Q: The target is the lysozyme inhibitor LprI N-terminal domain-containing protein from Undibacterium.

Target sequence: MKLNSLFIRAVWCCVAVYPAQWSYAGEQPDELKIIAVQVHAMDTQYPVNSIHTNEEAESIVTQSEALQQRLQNWYVSAERHCYDLFFVNNCLKQIKIDRRQYLPTLQRMEIEAKAVQRQLRIIARDQELAQKQTK

Starting nanobody, numbered sequentially along the chain: QVQLQESGGGLVQAGGSLRLSCAASGNTSRIIATGWYRQAPGKEREFVAAIARSGFAEYADSVKGRFTISRDNAKNTVYLQMNSLKPEDTAVYYCASDDGKYWGQGTQVTVSS

Predicted starting complex, target first:
Amino acid sequence: MKLNSLFIRAVWCCVAVYPAQWSYAGEQPDELKIIAVQVHAMDTQYPVNSIHTNEEAESIVTQSEALQQRLQNWYVSAERHCYDLFFVNNCLKQIKIDRRQYLPTLQRMEIEAKAVQRQLRIIARDQELAQKQTK
Amino acid sequence: QVQLQESGGGLVQAGGSLRLSCAASGNTSRIIATGWYRQAPGKEREFVAAIARSGFAEYADSVKGRFTISRDNAKNTVYLQMNSLKPEDTAVYYCASDDGKYWGQGTQVTVSS
């Protein structure tokens, strides 16, 4: 489809006329939906101040880093798709809004999990030092 | 580890309905969401629907309003109710864990015109 025929349809028909795989979300238009379900699940399972063990923290860091990478891959693909549209700037604004819906939750969980890991390492070191001082 | 097993596929006429099941067994405590995906011959695997352990769900635009994902936590089973089936829904349907690590073997859905 060349530029002239896309020009008119980009306003109203591009999403409806194009196959479902083409949207503001890039080549995998449902990827953001998959991310949304997982972010919601993690947020529900690990609300603020709910992370207590090293095992939980390691799992959360792994899952959050994987989802952040997945969100970044989606963002890069969505950004490339925006440059194929007539209303490029509106598309770019929308994908930044979409990313902002999920990124802070993932970052919050990662920060909390890493803080727990740091605290547990400090406790273990202090216990080693205290044991050495009593010998 | 985790095993996922799909069932409920088959042959159905256009406009018909099927219900797929995804039963999970093993150490399922780490699975926080389950998804359905489908792959038609010669096409890439595509997202259909996903549901969080909490019940929060999302759908591909092509199936929204026709398909419903649900879960029974007591049975560790996720369901995909497929209504108003079209020939375009013909594919192998897979369930998968949220981390993409565990996949079922797939169940064939064929919608005849």

A: All the structures and binding outcomes here are computational predictions, and none has been measured.

Q: The binder's F56, in CDR2, rests against target A36, V37 and H40. Would you estimate that F56Y strengthens, weakens or preserves binding?

A: Strengthens it, by this estimate, so the variant becomes the template for further mutations. Y56 still meets target V37 and H40, though no longer A36. Tyrosine keeps the aromatic ring and adds a hydroxyl, which may suit a partly polar site, but the contacts don't explain the gain.

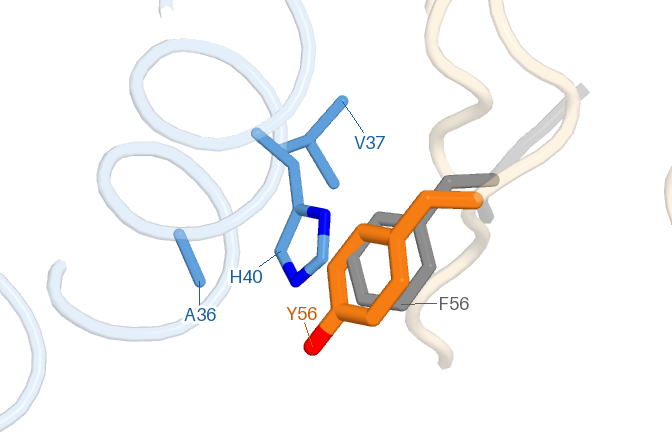
F56Y is shown with the old side chain in gray, the new one in orange, and target A36, V37 and H40 in blue. Dashes in these pictures mark polar contacts in a single prediction; some don't hold up in repeat predictions, and the text doesn't count them.

Q: The binder's A33, in CDR1, grazes target V37, while its Y59, in CDR2, makes a backbone hydrogen bond to target K33. Which bin fits A33G with Y59G: stronger binder, weaker binder or no change?

A: A much weaker binder, as predicted, with no reliable pose. Glycines remove side chains and loosen the backbone, which may unsettle the binding surface. Neither mutation can be singled out.

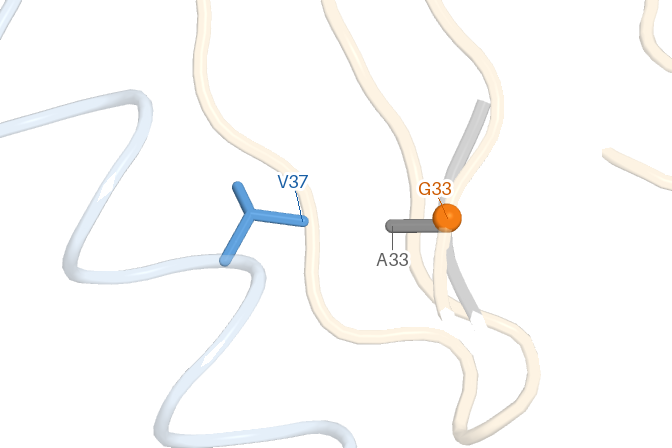
A33G is overlaid on the template's pose beside target V37.

Q: In the template, I32 of CDR1 touches target A41, and S54 of CDR2 touches target T44. How does a variant with I32Y and S54Y compare?

A: It is predicted to bind far more weakly, and it cannot be placed with confidence. One or both rings may be too bulky to fit against the target helix.

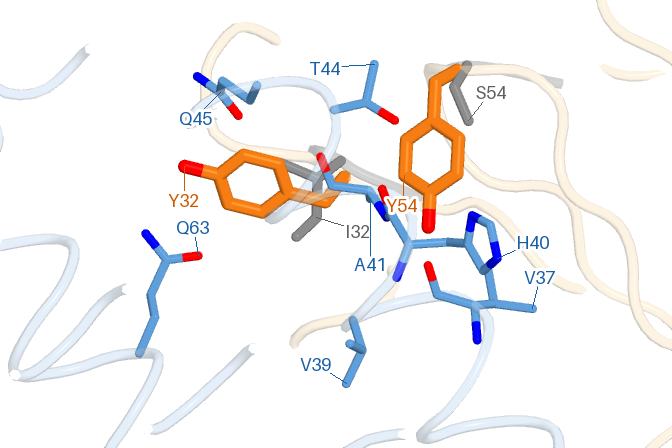
I32Y and S54Y are laid onto the template's pose near target H40, A41, T44 and Q45.

Q: Binder Y56 lies against target V37 and H40, and D98, in CDR3, contacts target Q38, including through a backbone hydrogen bond. Is Y56R with D98E a help, a hindrance or neither?

A: A large hindrance to predicted binding, leaving no clear pose. Losing the ring or lengthening the acidic side chain could each disturb the fit, and this pair doesn't separate them.

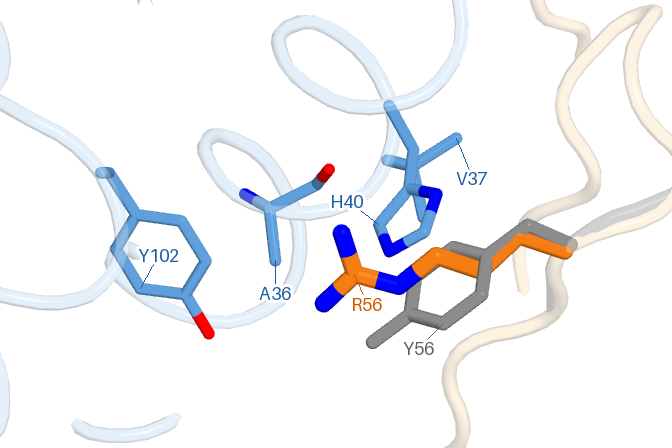
Y56R is superimposed on the template's pose with target A36, V37, H40 and Y102.

Q: What is your estimate for S54Q, at the binder serine that touches target T44: is binding strengthened, weakened or preserved?

A: Greatly weakened, by this estimate, and no dependable complex emerges. Glutamine remains polar but reaches much farther than serine, so its size is a plausible cause.

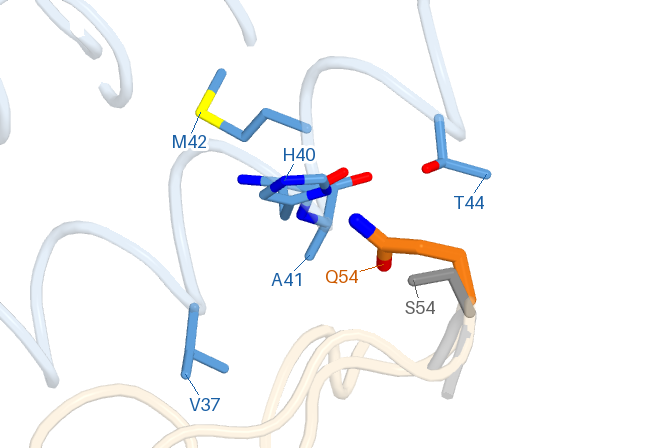
S54Q is set on the template's pose near target H40, A41 and T44.

Q: S54L puts a hydrophobic side chain at that same spot beside target T44. Stronger binder, weaker binder or no change?

A: A far weaker binder in the prediction, again with an uncertain pose. Since a polar and a nonpolar replacement both do badly, this position probably has little room to spare.

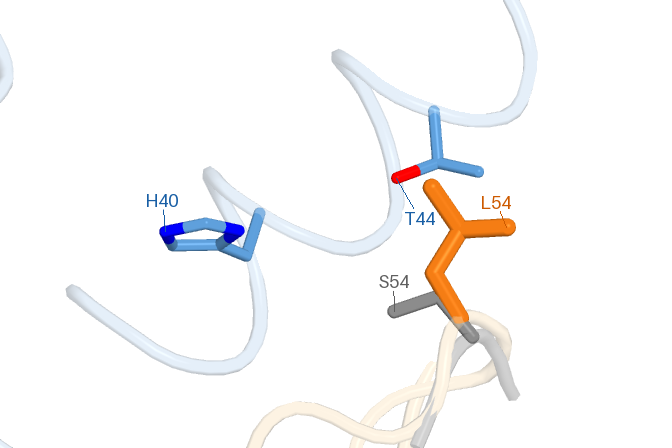
S54L appears on the template's pose beside target H40 and T44.

Q: Y56N trades the binder's ring on target V37 and H40 for a small amide. How does this variant bind compared with the template?

A: Much more weakly, as modelled, with no convincing placement. Asparagine can form hydrogen bonds, but it likely lacks the broad surface needed to cover those two residues.

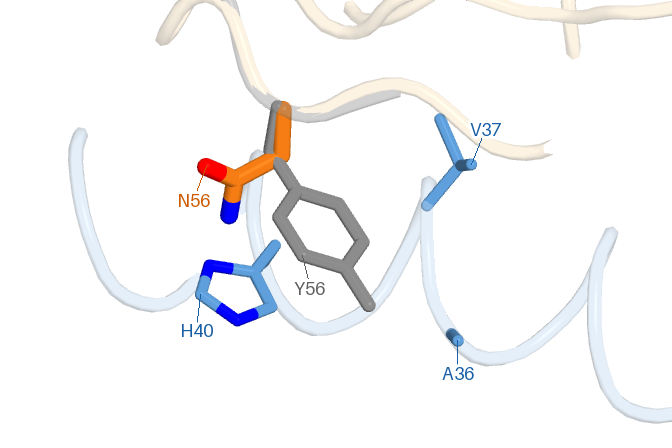
Y56N is overlaid on the template's pose with target A36, V37 and H40.

Q: The binder's E58, in CDR2, sits against target K33 and V37. What is your verdict on E58R: help, hindrance or neither?

A: A major hindrance, by the prediction, and the pose is unresolved. The mutation reverses the charge next to a target lysine, so repulsion is a reasonable guess, though the added length could also matter.

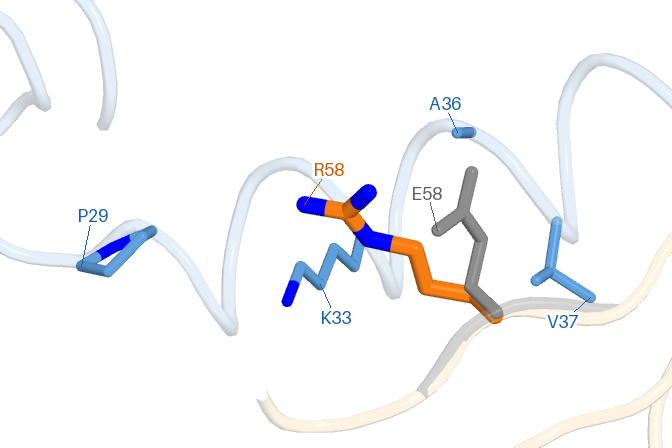
E58R is laid onto the template's pose among target P29, K33, A36 and V37.

Q: Would Y56R alone, replacing the tyrosine that covers target V37 and H40, strengthen, weaken or preserve binding?

A: Weaken it sharply, by this estimate, with no trustworthy pose. It therefore doesn't need D98E to do harm. A flexible, charged chain seems a poor substitute for a flat ring over the target's valine.

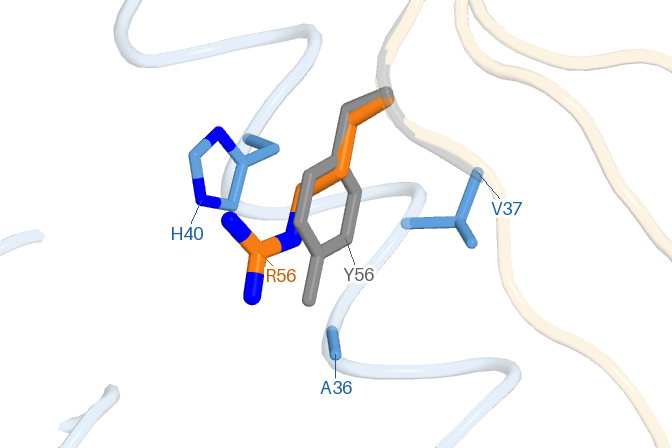
Y56R is shown on the template's pose with target A36, V37 and H40.

Q: Y56V offers those same target residues, V37 and H40, a small hydrophobic side chain. Which bin: stronger, weaker or unchanged?

A: Much weaker, as computed, and the binder finds no definite position. Hydrophobicity alone appears insufficient. Taken with asparagine and arginine, valine suggests that the ring's size and shape matter.

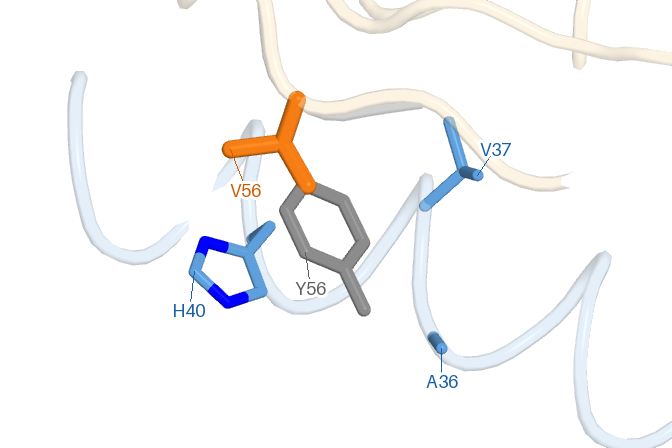
Y56V is superimposed on the template's pose near target A36, V37 and H40.

Q: I32V shortens the binder side chain touching target A41 by one carbon. How does that variant compare with the template?

A: It is expected to bind more weakly. V32 still reaches target A41, but the pose shifts. Perhaps the binder has to move to keep that contact, at some cost to the fit elsewhere.

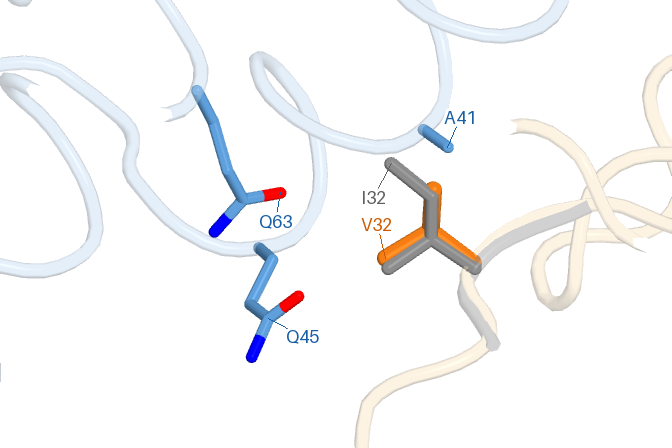
I32V is shown near target A41, Q45 and Q63, with the template laid onto the variant's pose.

Q: And I32R, replacing that isoleucine against target A41 with a long, charged residue: help, hindrance or neither?

A: A severe hindrance, as predicted, with no reliable structure for the complex. The target's alanine offers only a methyl group, so this spot probably accommodates neither the charge nor the bulk.

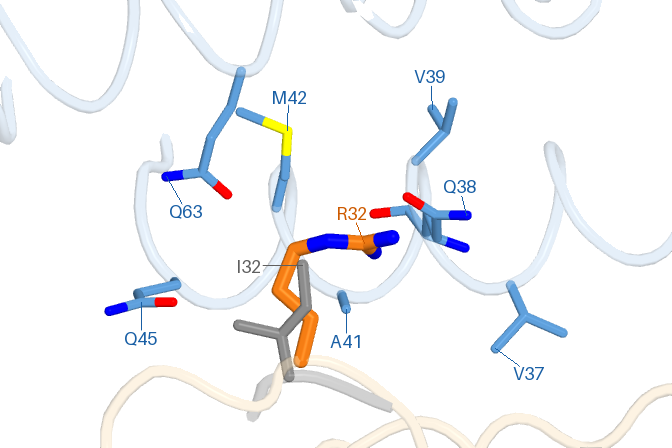
I32R is set on the template's pose near target Q38, A41, M42 and Q45.

Q: Binder Y56 meets target V37 and H40, and binder E58 meets target K33 and V37. Do Y56F and E58N together strengthen, weaken or preserve binding?

A: They weaken it greatly, by this estimate, and no clear pose remains. Y56F only restores the starting residue, which supported a defined interface, so suspicion falls on E58N. Asparagine is shorter and lacks the negative charge that may complement target K33.

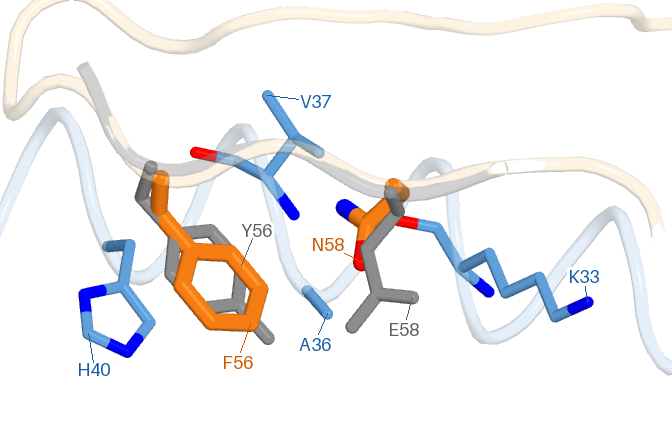
Y56F and E58N are overlaid on the template's pose with target K33, A36, V37 and H40.

Q: The binder's A33 only brushes target V37, while its A50, in CDR2, rests against it. Where do you sort A33V with A50V: stronger, weaker or no change?

A: A stronger binder, as predicted, and it becomes the template, with Y56 retained. V33 now packs against target V37 and Q38, and V50 stays on V37. Binder F47 loses its contact with target K33, as does binder S54 with target T44. The extra methyl groups probably fill space around target V37, though neither mutation can take the credit alone.

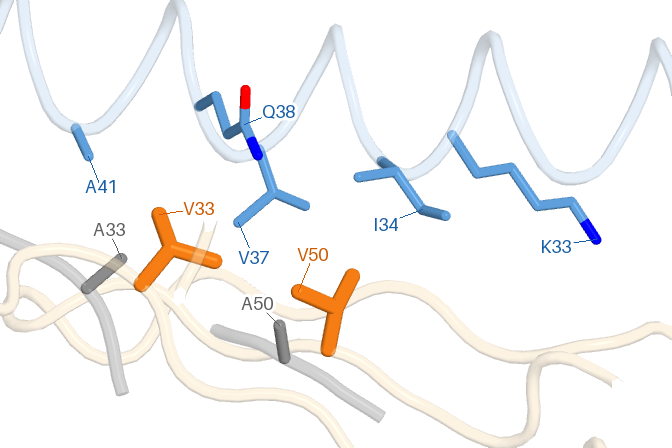
A33V and A50V are shown with target K33, I34, V37, Q38 and A41.

Q: With binder V33 against target V37 and Q38, and binder V50 against V37, how does a variant carrying V33I and V50Q compare?

A: It is modelled to bind far more weakly than the template, without a settled pose. Isoleucine may overfill the space, glutamine may bury a polar group against a hydrophobic surface, or both.

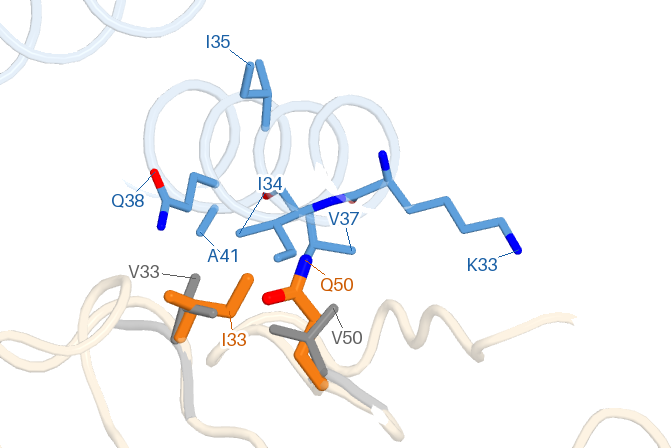
V33I and V50Q are laid onto the template's pose near target I34, V37 and Q38.

Q: In this template, I32 touches target A41 and M42, and S54 hydrogen-bonds to target H40. Is I32S with S54Q a help, a hindrance or neither?

A: A large predicted hindrance. The pose shifts, S32 makes no lasting target contact, and binder A52 leaves target A41. Q54 touches A41 and hydrogen-bonds to its backbone, in place of the bond to H40. That new bond apparently cannot make up for what is lost.

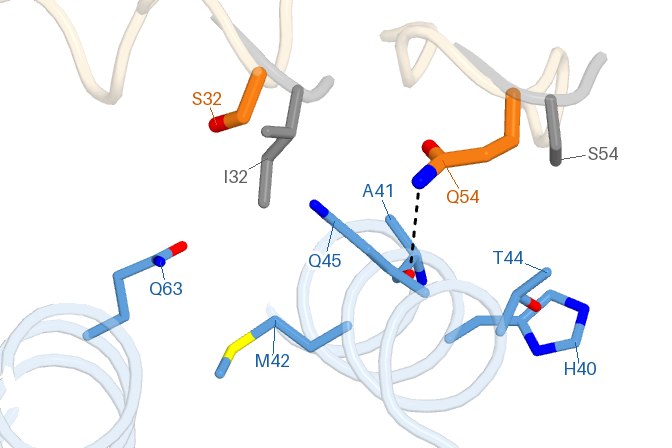
I32S and S54Q are shown near target H40, A41, M42 and T44.

Q: Binder I32 lies on target A41 and M42, while binder D98 now only skims target Q38. Would you estimate that I32L with D98S strengthens, weakens or preserves binding?

A: Strengthens it, by this estimate, and both mutations enter the template. L32 keeps the contacts with target A41 and M42. S98 sits against target Q38, hydrogen-bonds to it, and makes a backbone hydrogen bond to target R70. Binder V50 gains a contact with target I34, while binder A52 loses its contact with A41. Leucine likely preserves the hydrophobic fit while the small, neutral serine allows closer polar contacts, but their contributions can't be separated.

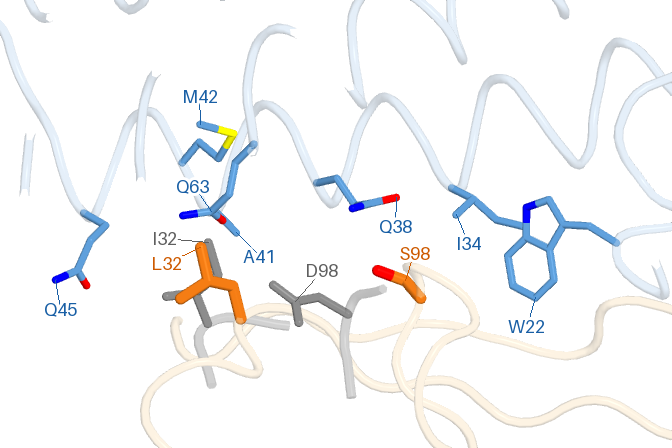
I32L and D98S are shown near target I34, Q38, A41 and M42.

Q: Which design comes out best overall?

A: The one carrying I32L, A33V, A50V, F56Y and D98S. It is predicted to bind far better than the starting nanobody, with moderate confidence in the modelled interface.

Final sequence: QVQLQESGGGLVQAGGSLRLSCAASGNTSRILVTGWYRQAPGKEREFVAVIARSGYAEYADSVKGRFTISRDNAKNTVYLQMNSLKPEDTAVYYCASSDGKYWGQGTQVTVSS

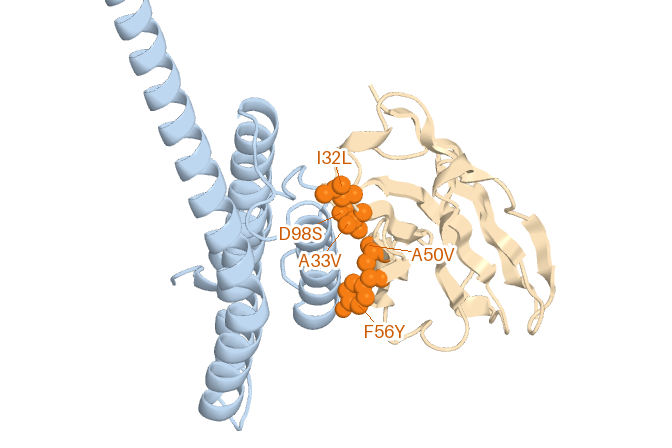
The final complex is shown with the target in pale blue, the binder in pale orange, and the side chains that differ from the start as orange spheres.

Q: What does this target want from a binder?

A: The predictions favor a close hydrophobic fit along the target helix from D30 to M42, centered on V37. That means valines at binder positions 33 and 50 around V37, leucine or isoleucine at 32 against target A41 and M42, and an aromatic ring at 56, preferably tyrosine, over target V37 and H40. The binder's framework F47 covers target D30 and I34.

Around that core, they favor serines at binder positions 54 and 98, hydrogen-bonding to target H40 and Q38 respectively. Target K33 is met by the binder's E58, a backbone hydrogen bond from Y59 and a salt bridge from D61, although no variant probes D61 or F47.

On the binder, the predictions argue against enlarging position 54, removing the ring at 56, shortening or charging 32, and giving up the glutamate at 58. Glycines at 33 and 59, and residues larger than valine at 33 and 50, also fare poorly, though that evidence comes only from paired mutations.